# Nanobody replacements against an Aliamphritea hemerythrin family protein

The target is a hemerythrin family protein from Aliamphritea.

Target sequence: MEKTSDLIWQDTQHQELFRLIDKIKEDGVEADIFVRLYDYAEHHFSLEEAYMRESGYPDIESHIAAHNKFRQELTNMVTQHHDYDEVLRESLATFLSEWLKRHIWGVDKQFEAYILSSDIK

Starting nanobody, numbered sequentially along the chain: QVQLVESGGGLVQPGGSLRLSCAASGFTFSDYTMNWYRQVPGQGLEWVTSILTNGNTFYADSVKGRFTVSRDNPKSTVSLQMNSLKPEDTGVYYCMARLPYDFDYEHWGQGTQVTVSS

In silico complex, binder last:
């Protein structure tokens, strides 16, 4: 996966999220993969939100709203149907990957640009 | 050293209840997602439930509505209340602890036997 951020921790965590999403498609993977993905995503979003608060990021509320929508989608996947067949798993992995790409190259880039322009350390 | 010790298993009739407990030591319990898995005879390990560091809980469809997971961070324990038990719930129940962001370390207990039989 190509680099997603000049913030090393953010890029590392984005790469791991894509790796977890790809694991949804693997044969024999236990249904807890969605819980593991939720857990990692929550860690990632919480860290981003903490940086936004410390830096005074003006668009923090709309960014948190985007994170909350993703949190809700993952919660639904974990709680509703854990016996996903191969076709459904592929569709879910594609959906999550495309959402994450749009989030990274959209609102995450806006936050990254803010940090870089503000000289916040 | 890291240690997870399950307890509370036993023999129970169909429709009965049991409460499992898992006592943890050797790590900062509140940082870990706590999980229950079970080994059903003739099958692999089956995920049962998870309770995250933020308190969110998730359940496998086969136990939803019958099982309740809870954690007590000051006492470093996770519990599983199992109601309306069925013969298919028979198995060895394992407690597992993992960090949300670290895949190198899953800490597993030794398990406790639950038998649901007439």
């Amino acid at each position: 996966m190509e680099k997603t951020s000049d913030l090393i921790w953010q890029d590392t965590q984005h790469q791991e999220l894509f790796r977890l999403i790809d694991k949804i498609k693997e044969d024999g993977v236990e249904a807890d993969i969605f819980v593991r993905l939720y857990d990692y995503a929550e860690h990632h979003f919480s860290l981003e939100e903490a940086y936004m608060r410390e830096s005074g990021y003006p668009d923090i509320e709309s960014h948190i709203a985007a994170h909350n929508k993703f949190r809700q989608e993952l919660t639904n996947m974990v709680t509703q149907h854990h016996d996903y067949d191969e076709v459904l798993r592929e569709s879910l992995a594609t959906f999550l990957s495309e959402w994450l790409k749009r989030h990274i190259w959209g609102v995450d880039k806006q936050f990254e640009a803010y940090i870089l322009s503000s000289d916040i350390k | 050293q890291v240690q997870l010790v399950e307890s509370g298993g036993g023999l129970v009739q169909p429709g009965g209840s049991l409460r499992l407990s898992c006592a943890a030591s050797g790590f900062t319990f509140s940082d870990y997602t706590m999980n229950w898995y079970r080994q059903v005879p003739g099958q692999g390990l089956e995920w049962v439930t998870s309770i995250l560091t933020n308190g969110n809980t998730f359940y496998a469809d086969s136990v939803k509505g019958r099982f309740t997971v809870s954690r007590d961070n000051p006492k470093s324990t996770v519990s599983l209340q199992m109601n309306s038990l069925k013969p298919e719930d028979t198995g060895v129940y394992y407690c597992m602890a993992r960090l949300p962001y670290d895949f190198d370390y899953e800490h597993w207990g030794q398990g406790t036997q639950v038998t649901v039989s007439s």

All structures and binding effects described here are computer predictions, not measurements.

## R98H

Arg98, in the binder's CDR3, forms a salt bridge with target Asp39 and lies against target Arg36, close to a like charge.

With histidine here, predicted affinity is lower. The candidate has no reliable bound model, so its contacts are unknown. Histidine may be too short to reach Asp39 as arginine does. Arg98 stays.

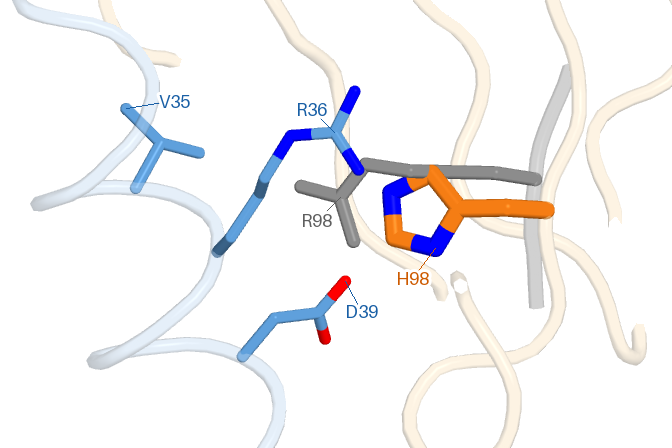
R98H near target Val35, Arg36 and Asp39, with the old side chain in gray, the new one in orange and target residues in blue. These views use one predicted model apiece and draw its polar contacts as dashes; the text counts only contacts that most of the models share.

## T33S + N56T

The binder's Thr33, in CDR1, hydrogen-bonds to target Asp39, and its Asn56, in CDR2, hydrogen-bonds to target Tyr38.

The pair is predicted to weaken binding and is dropped. Ser33 keeps the bond to Asp39, but Thr56 finds no lasting partner, and binder Arg98 loses its salt bridge. The missing polar contacts could explain the result, though the two replacements cannot be judged separately.

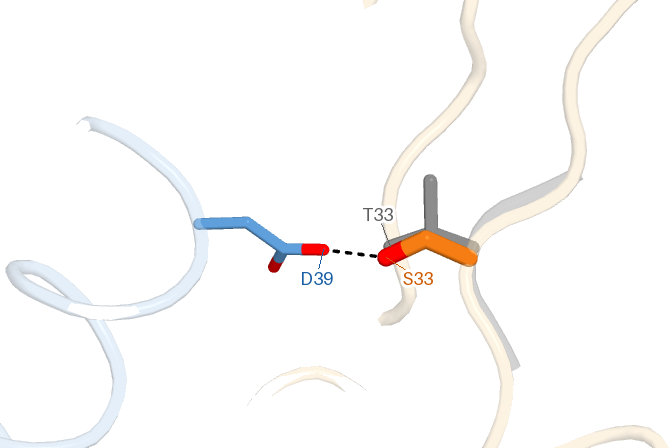
T33S beside target Asp39.

## T33K + F58S

This candidate changes Thr33, the binder's hydrogen-bond partner for target Asp39, along with Phe58, whose CDR2 ring rests on target Val35, Tyr38, Val78 and Thr79.

Predicted binding is much weaker, and no convincing complex emerges. Serine cannot cover a largely hydrophobic patch as a phenyl ring does, and lysine may be too long for the space beside Asp39. Either could be responsible, and neither is kept.

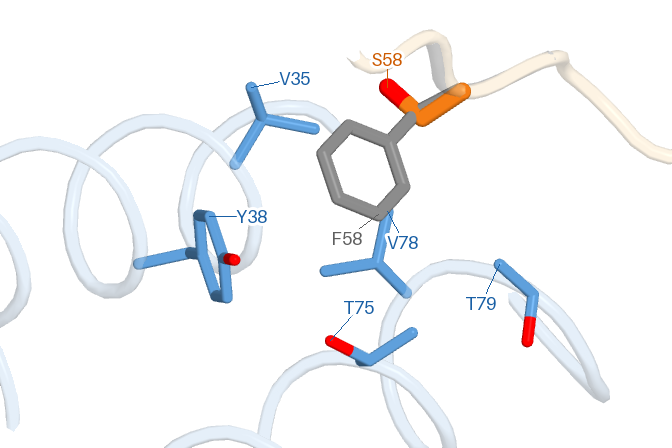
F58S, overlaid on the earlier design's pose, with target Val35, Tyr38, Thr75, Val78 and Thr79.

## L52D

Leu52, in the binder's CDR2, sits against target Tyr38 and Asp39.

Aspartate is predicted to be harmful, so the starting sequence remains the best design so far. The binding geometry is uncertain, but the replacement probably gives up nonpolar contact with Tyr38 while bringing a negative charge next to Asp39.

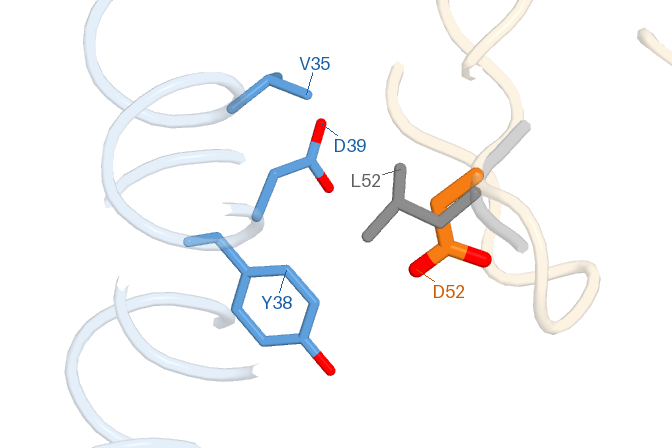
L52D with target Val35, Tyr38 and Asp39.

## F58L + F103E

Here two binder rings change: Phe58, on the target's Val35, Tyr38, Val78 and Thr79, and Phe103 in CDR3, which touches the target's Glu16, Leu20 and Tyr40.

The candidate is expected to be a weaker binder and is set aside. Leu58 reaches only Tyr38 and Val78, and Glu103 makes no persistent contact. Elsewhere, binder Asn54 gains a hydrogen bond to target Glu42, while binder Asn56 and Lys64 lose theirs. Reduced coverage of both patches likely outweighs the gains, and a carboxylate near Glu16 may add repulsion.

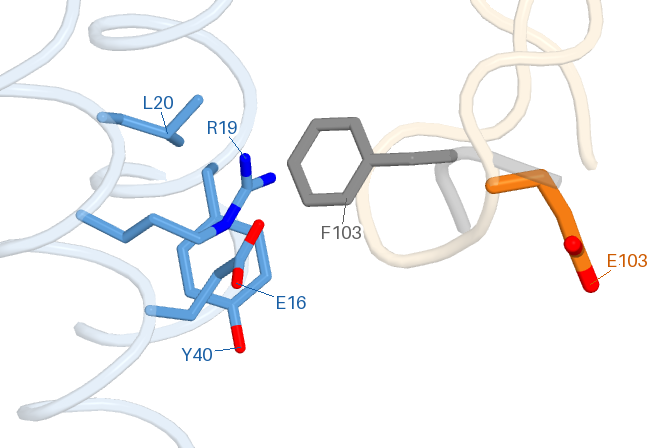
F103E with target Glu16, Arg19, Leu20 and Tyr40.

## R98Y + F103M

Both replacements fall in the binder's CDR3. Arg98 pairs with target Asp39 while lying close to target Arg36, and Phe103 contacts target Glu16, Leu20 and Tyr40.

Predicted affinity is higher, and this becomes the best design so far. Tyr98 lies against Arg36 and Asp39 and hydrogen-bonds to the latter. Met103 settles against Arg36, Asp39 and Tyr40, while binder Tyr101 loses its packing with Tyr40.

Tyrosine plausibly removes the repulsion from Arg36 while still reaching Asp39, and flexible methionine may adapt well to the neighboring surface. The credit belongs to the pair, since neither is tested alone.

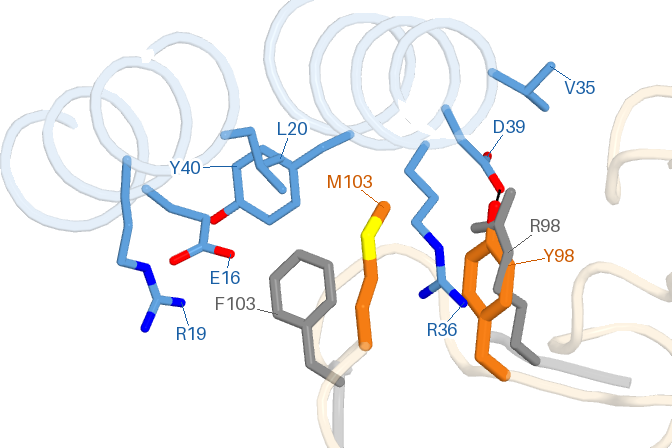
R98Y + F103M with target Glu16, Arg19, Leu20, Val35, Arg36, Asp39 and Tyr40.

## D104E

In the best design so far, CDR3 residue Asp104 only grazes target Arg19.

Glutamate is predicted to be harmless, with essentially no change in binding. Glu104 holds no steady contact, so the longer side chain apparently adds nothing at the same charge. Asp104 is retained.

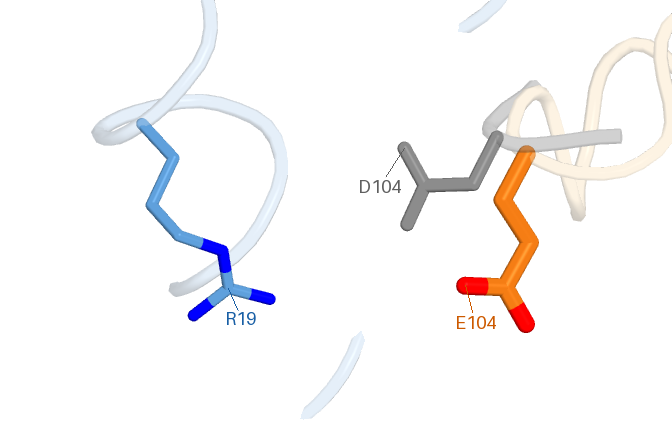
D104E near target Arg19.

## P100F

Pro100, in the binder's CDR3, touches target Asp39.

Phenylalanine is predicted to strengthen binding and joins Tyr98 and Met103 in the best design so far. Its ring meets target Tyr40 and His43, while binder Tyr101 gives up its contact with His43. Farther away, binder Tyr37 gains packing against target Asp32. A broad, flat side chain probably fits the two target rings better than compact proline can.

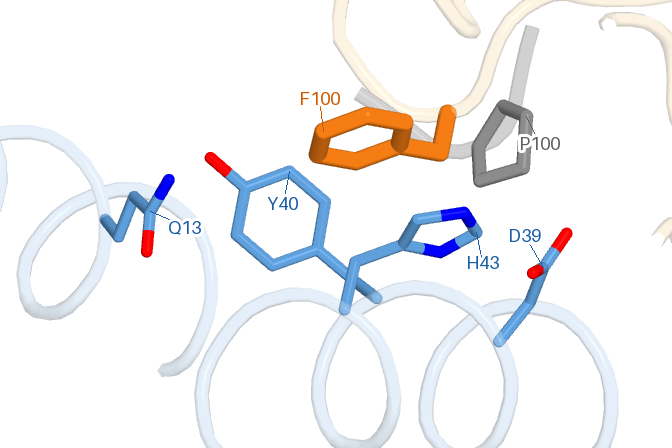
P100F with target Gln13, Asp39, Tyr40 and His43.

## F100N + Y101V

The binder's Phe100 now covers target Tyr40 and His43, and the adjacent Tyr101 just brushes Tyr40.

Replacing both is predicted to be harmful. Asn100 makes only glancing contact with target Asp39, Tyr40 and His43. Val101 reaches His43, and binder Met103 trades target Leu20 for Asp39. These smaller side chains seem unable to make up for the lost aromatic surface, and both rings stay.

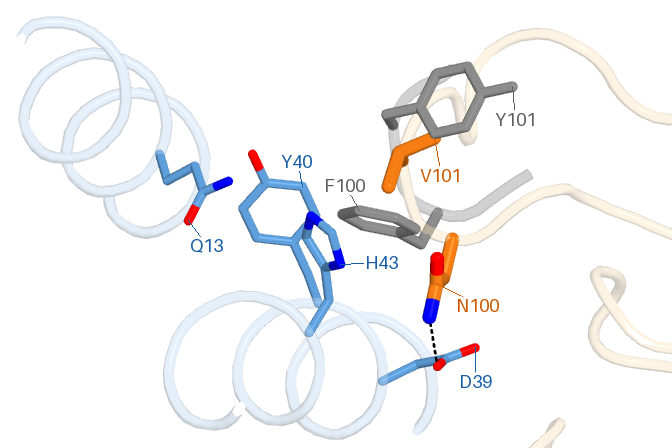
F100N + Y101V with target Gln13, Asp39, Tyr40 and His43.

## F58P

In the best design so far, Phe58 lies over target Val35, Tyr38 and Val78.

With proline, predicted binding is far weaker, and the complex cannot be modelled with confidence. Proline removes the ring's reach and also the backbone NH, which may disturb this strand of the nanobody. The replacement is discarded.

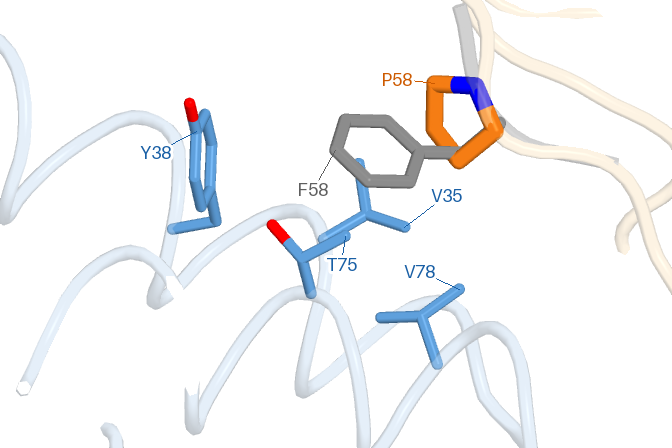
F58P, overlaid on the earlier design's pose, with target Val35, Tyr38, Thr75 and Val78.

## F58D + F100Y

This candidate alters binder Phe58, on target Val35, Tyr38 and Val78, and binder Phe100, on target Tyr40 and His43.

It is expected to be a much weaker binder and is not kept. No dependable bound structure is available. Burying aspartate against valines would be costly, which makes F58D the likelier cause, but the effect of the added hydroxyl at 100 remains unknown.

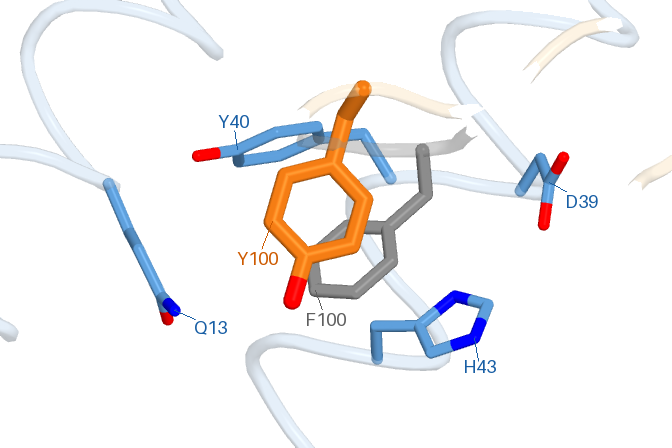
F100Y, overlaid on the earlier design's pose, with target Gln13, Asp39, Tyr40 and His43.

## T53S + F58I

Within the binder's CDR2, Thr53 makes marginal contact with target His43, while Phe58 spans target Val35, Tyr38 and Val78.

Predicted affinity is much lower, so both original residues stay. Ser53 gains a hydrogen bond to His43, but Ile58 misses Val35. The binder also loses the contact from Trp47 to target Ala31, the hydrogen bond from Asn56 to target Tyr38 and a salt bridge from Asp104 to target Arg19. A branched side chain may fill the ring's place poorly and unsettle the wider interface, although its effect is not isolated.

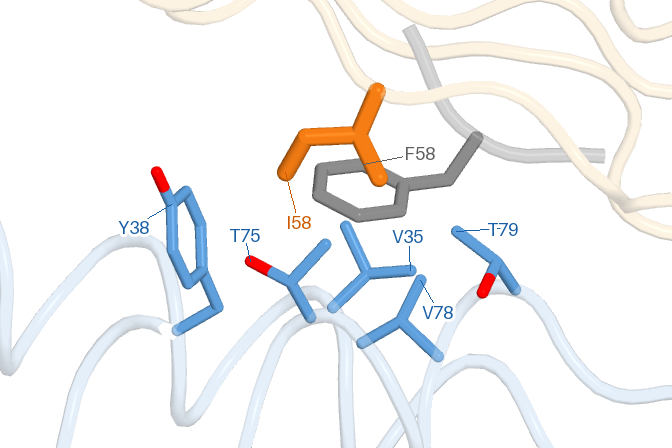
F58I with target Val35, Tyr38, Thr75, Val78 and Thr79.

## T33N + Y98G

The binder's Thr33 and Tyr98 both hydrogen-bond to target Asp39, and Tyr98 also leans on target Arg36.

Together the replacements are predicted to weaken binding sharply, and they are dropped. The model offers no trustworthy placement. Glycine removes the side chain at 98 and may loosen CDR3, while asparagine may not reproduce threonine's bonding geometry, so Asp39 could lose both partners.

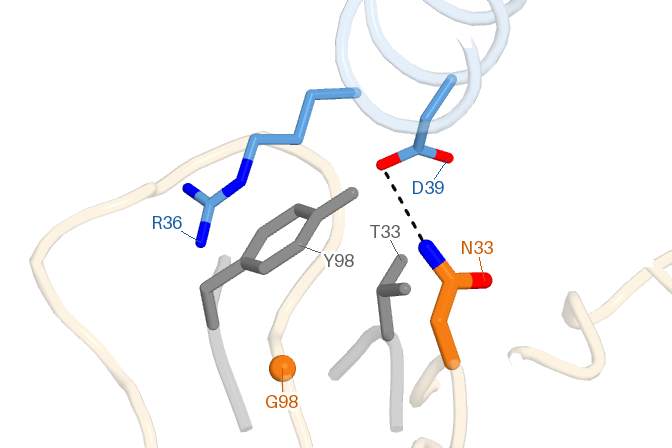
T33N + Y98G with target Arg36 and Asp39.

## F58W + F100I

Again the starting points are binder Phe58, against target Val35, Tyr38 and Val78, and binder Phe100, against target Tyr40 and His43.

Predicted binding is weaker, leaving the best design so far unchanged. Trp58 keeps the old contacts and adds target Thr75, and Ile100 keeps its predecessor's and adds target Asp39. The contacts do not explain the decline, a reminder that touching more residues need not mean fitting better.

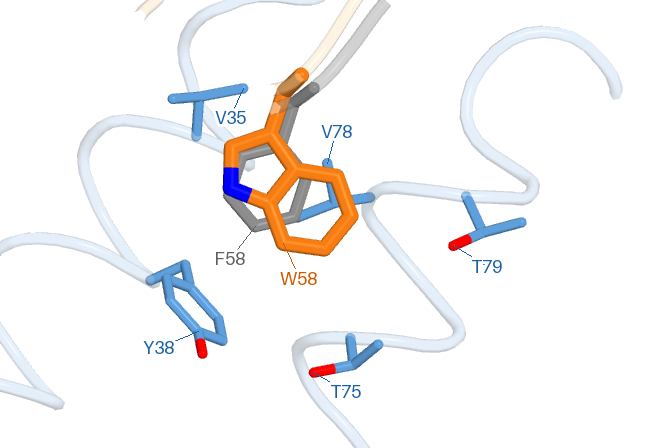
F58W with target Val35, Tyr38, Thr75, Val78 and Thr79.

## F58Y

This replacement adds only a hydroxyl to the binder ring that sits on target Val35, Tyr38 and Val78.

It is predicted to be very harmful, and Phe58 stays. Without a credible bound model the reason is uncertain. Since larger tryptophan can be modelled here, bulk alone is an unlikely explanation. The hydroxyl may instead point into a spot with no hydrogen-bond partner.

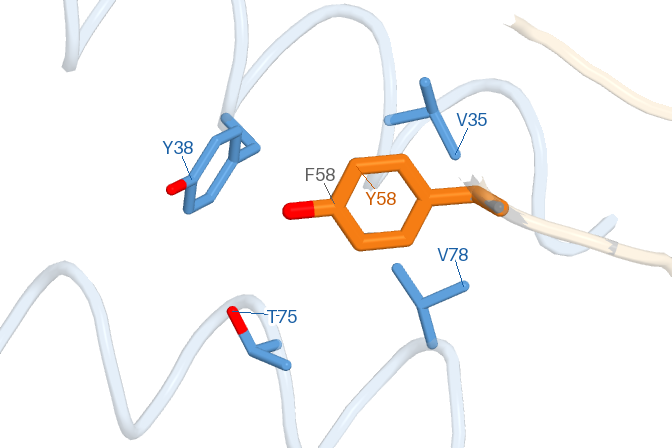
F58Y, overlaid on the earlier design's pose, with target Val35, Tyr38, Thr75 and Val78.

## T33R

The binder's Thr33 offers a short hydrogen-bonding side chain to target Asp39.

With arginine, predicted affinity is far lower, and the replacement is not adopted. Arg33 does lie against Asp39 and form a salt bridge with it. Binder Trp47 gains packing with target Glu30, while binder Met103 loses contact with target Arg36. These changes do not readily account for so large a drop, though the long, charged side chain may be hard to accommodate.

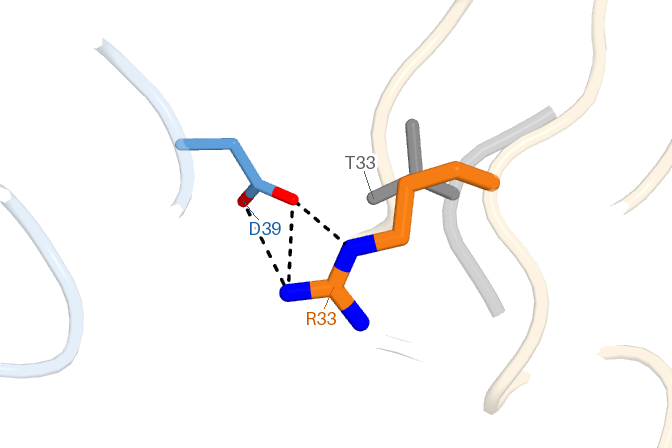
T33R beside target Asp39.

## The final design

The best design overall carries R98Y + P100F + F103M, all in CDR3. It is expected to be a much stronger binder than the start, and its modelled interface is moderately confident.

Final sequence: QVQLVESGGGLVQPGGSLRLSCAASGFTFSDYTMNWYRQVPGQGLEWVTSILTNGNTFYADSVKGRFTVSRDNPKSTVSLQMNSLKPEDTGVYYCMAYLFYDMDYEHWGQGTQVTVSS

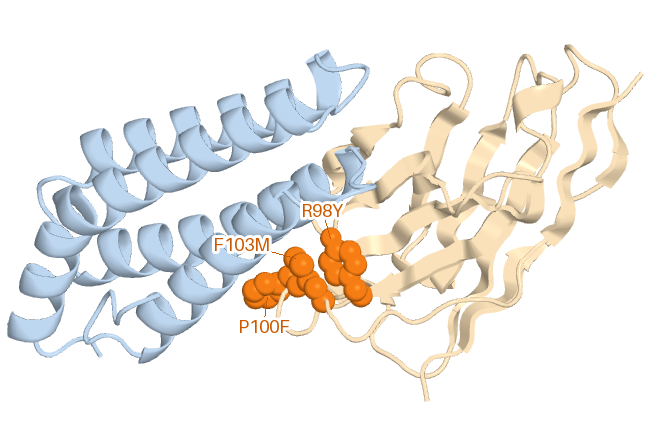
The whole final complex, with the target in pale blue, the binder in pale orange and the side chains that differ from the start as orange spheres.

## What this target wants from a binder

The predictions favor phenylalanine at binder position 58, over target Val35, Tyr38 and Val78. Every candidate that changes it fares worse, although only proline and tyrosine are tested alone.

Around target Asp39, they favor neutral hydrogen-bonding groups: threonine at 33 and tyrosine at 98, the latter introduced with methionine at 103, which finally touches target Leu20, Arg36 and Tyr40. They also favor phenylalanine at 100 against target Tyr40 and His43, and keeping Leu52 and Asn56 beside target Tyr38.

Other modelled contacts support these positions. The framework's Tyr37 bonds to target Asp32, Trp47 meets target Glu30, Ala31, Asp32 and Val35, and Asp61 bonds to target His82. In CDR3, Asp104 and Glu106 form salt bridges with target Arg19 and Arg36, respectively. Of these binder residues only Asp104 is varied, and it tolerates glutamate.

The predictions argue against long positive side chains at 33, an acid at 52, histidine or glycine at 98, and small or charged residues on the hydrophobic patches, though some of this evidence comes from paired replacements. On this surface, they favor a close fit over simply adding a salt bridge or another contact.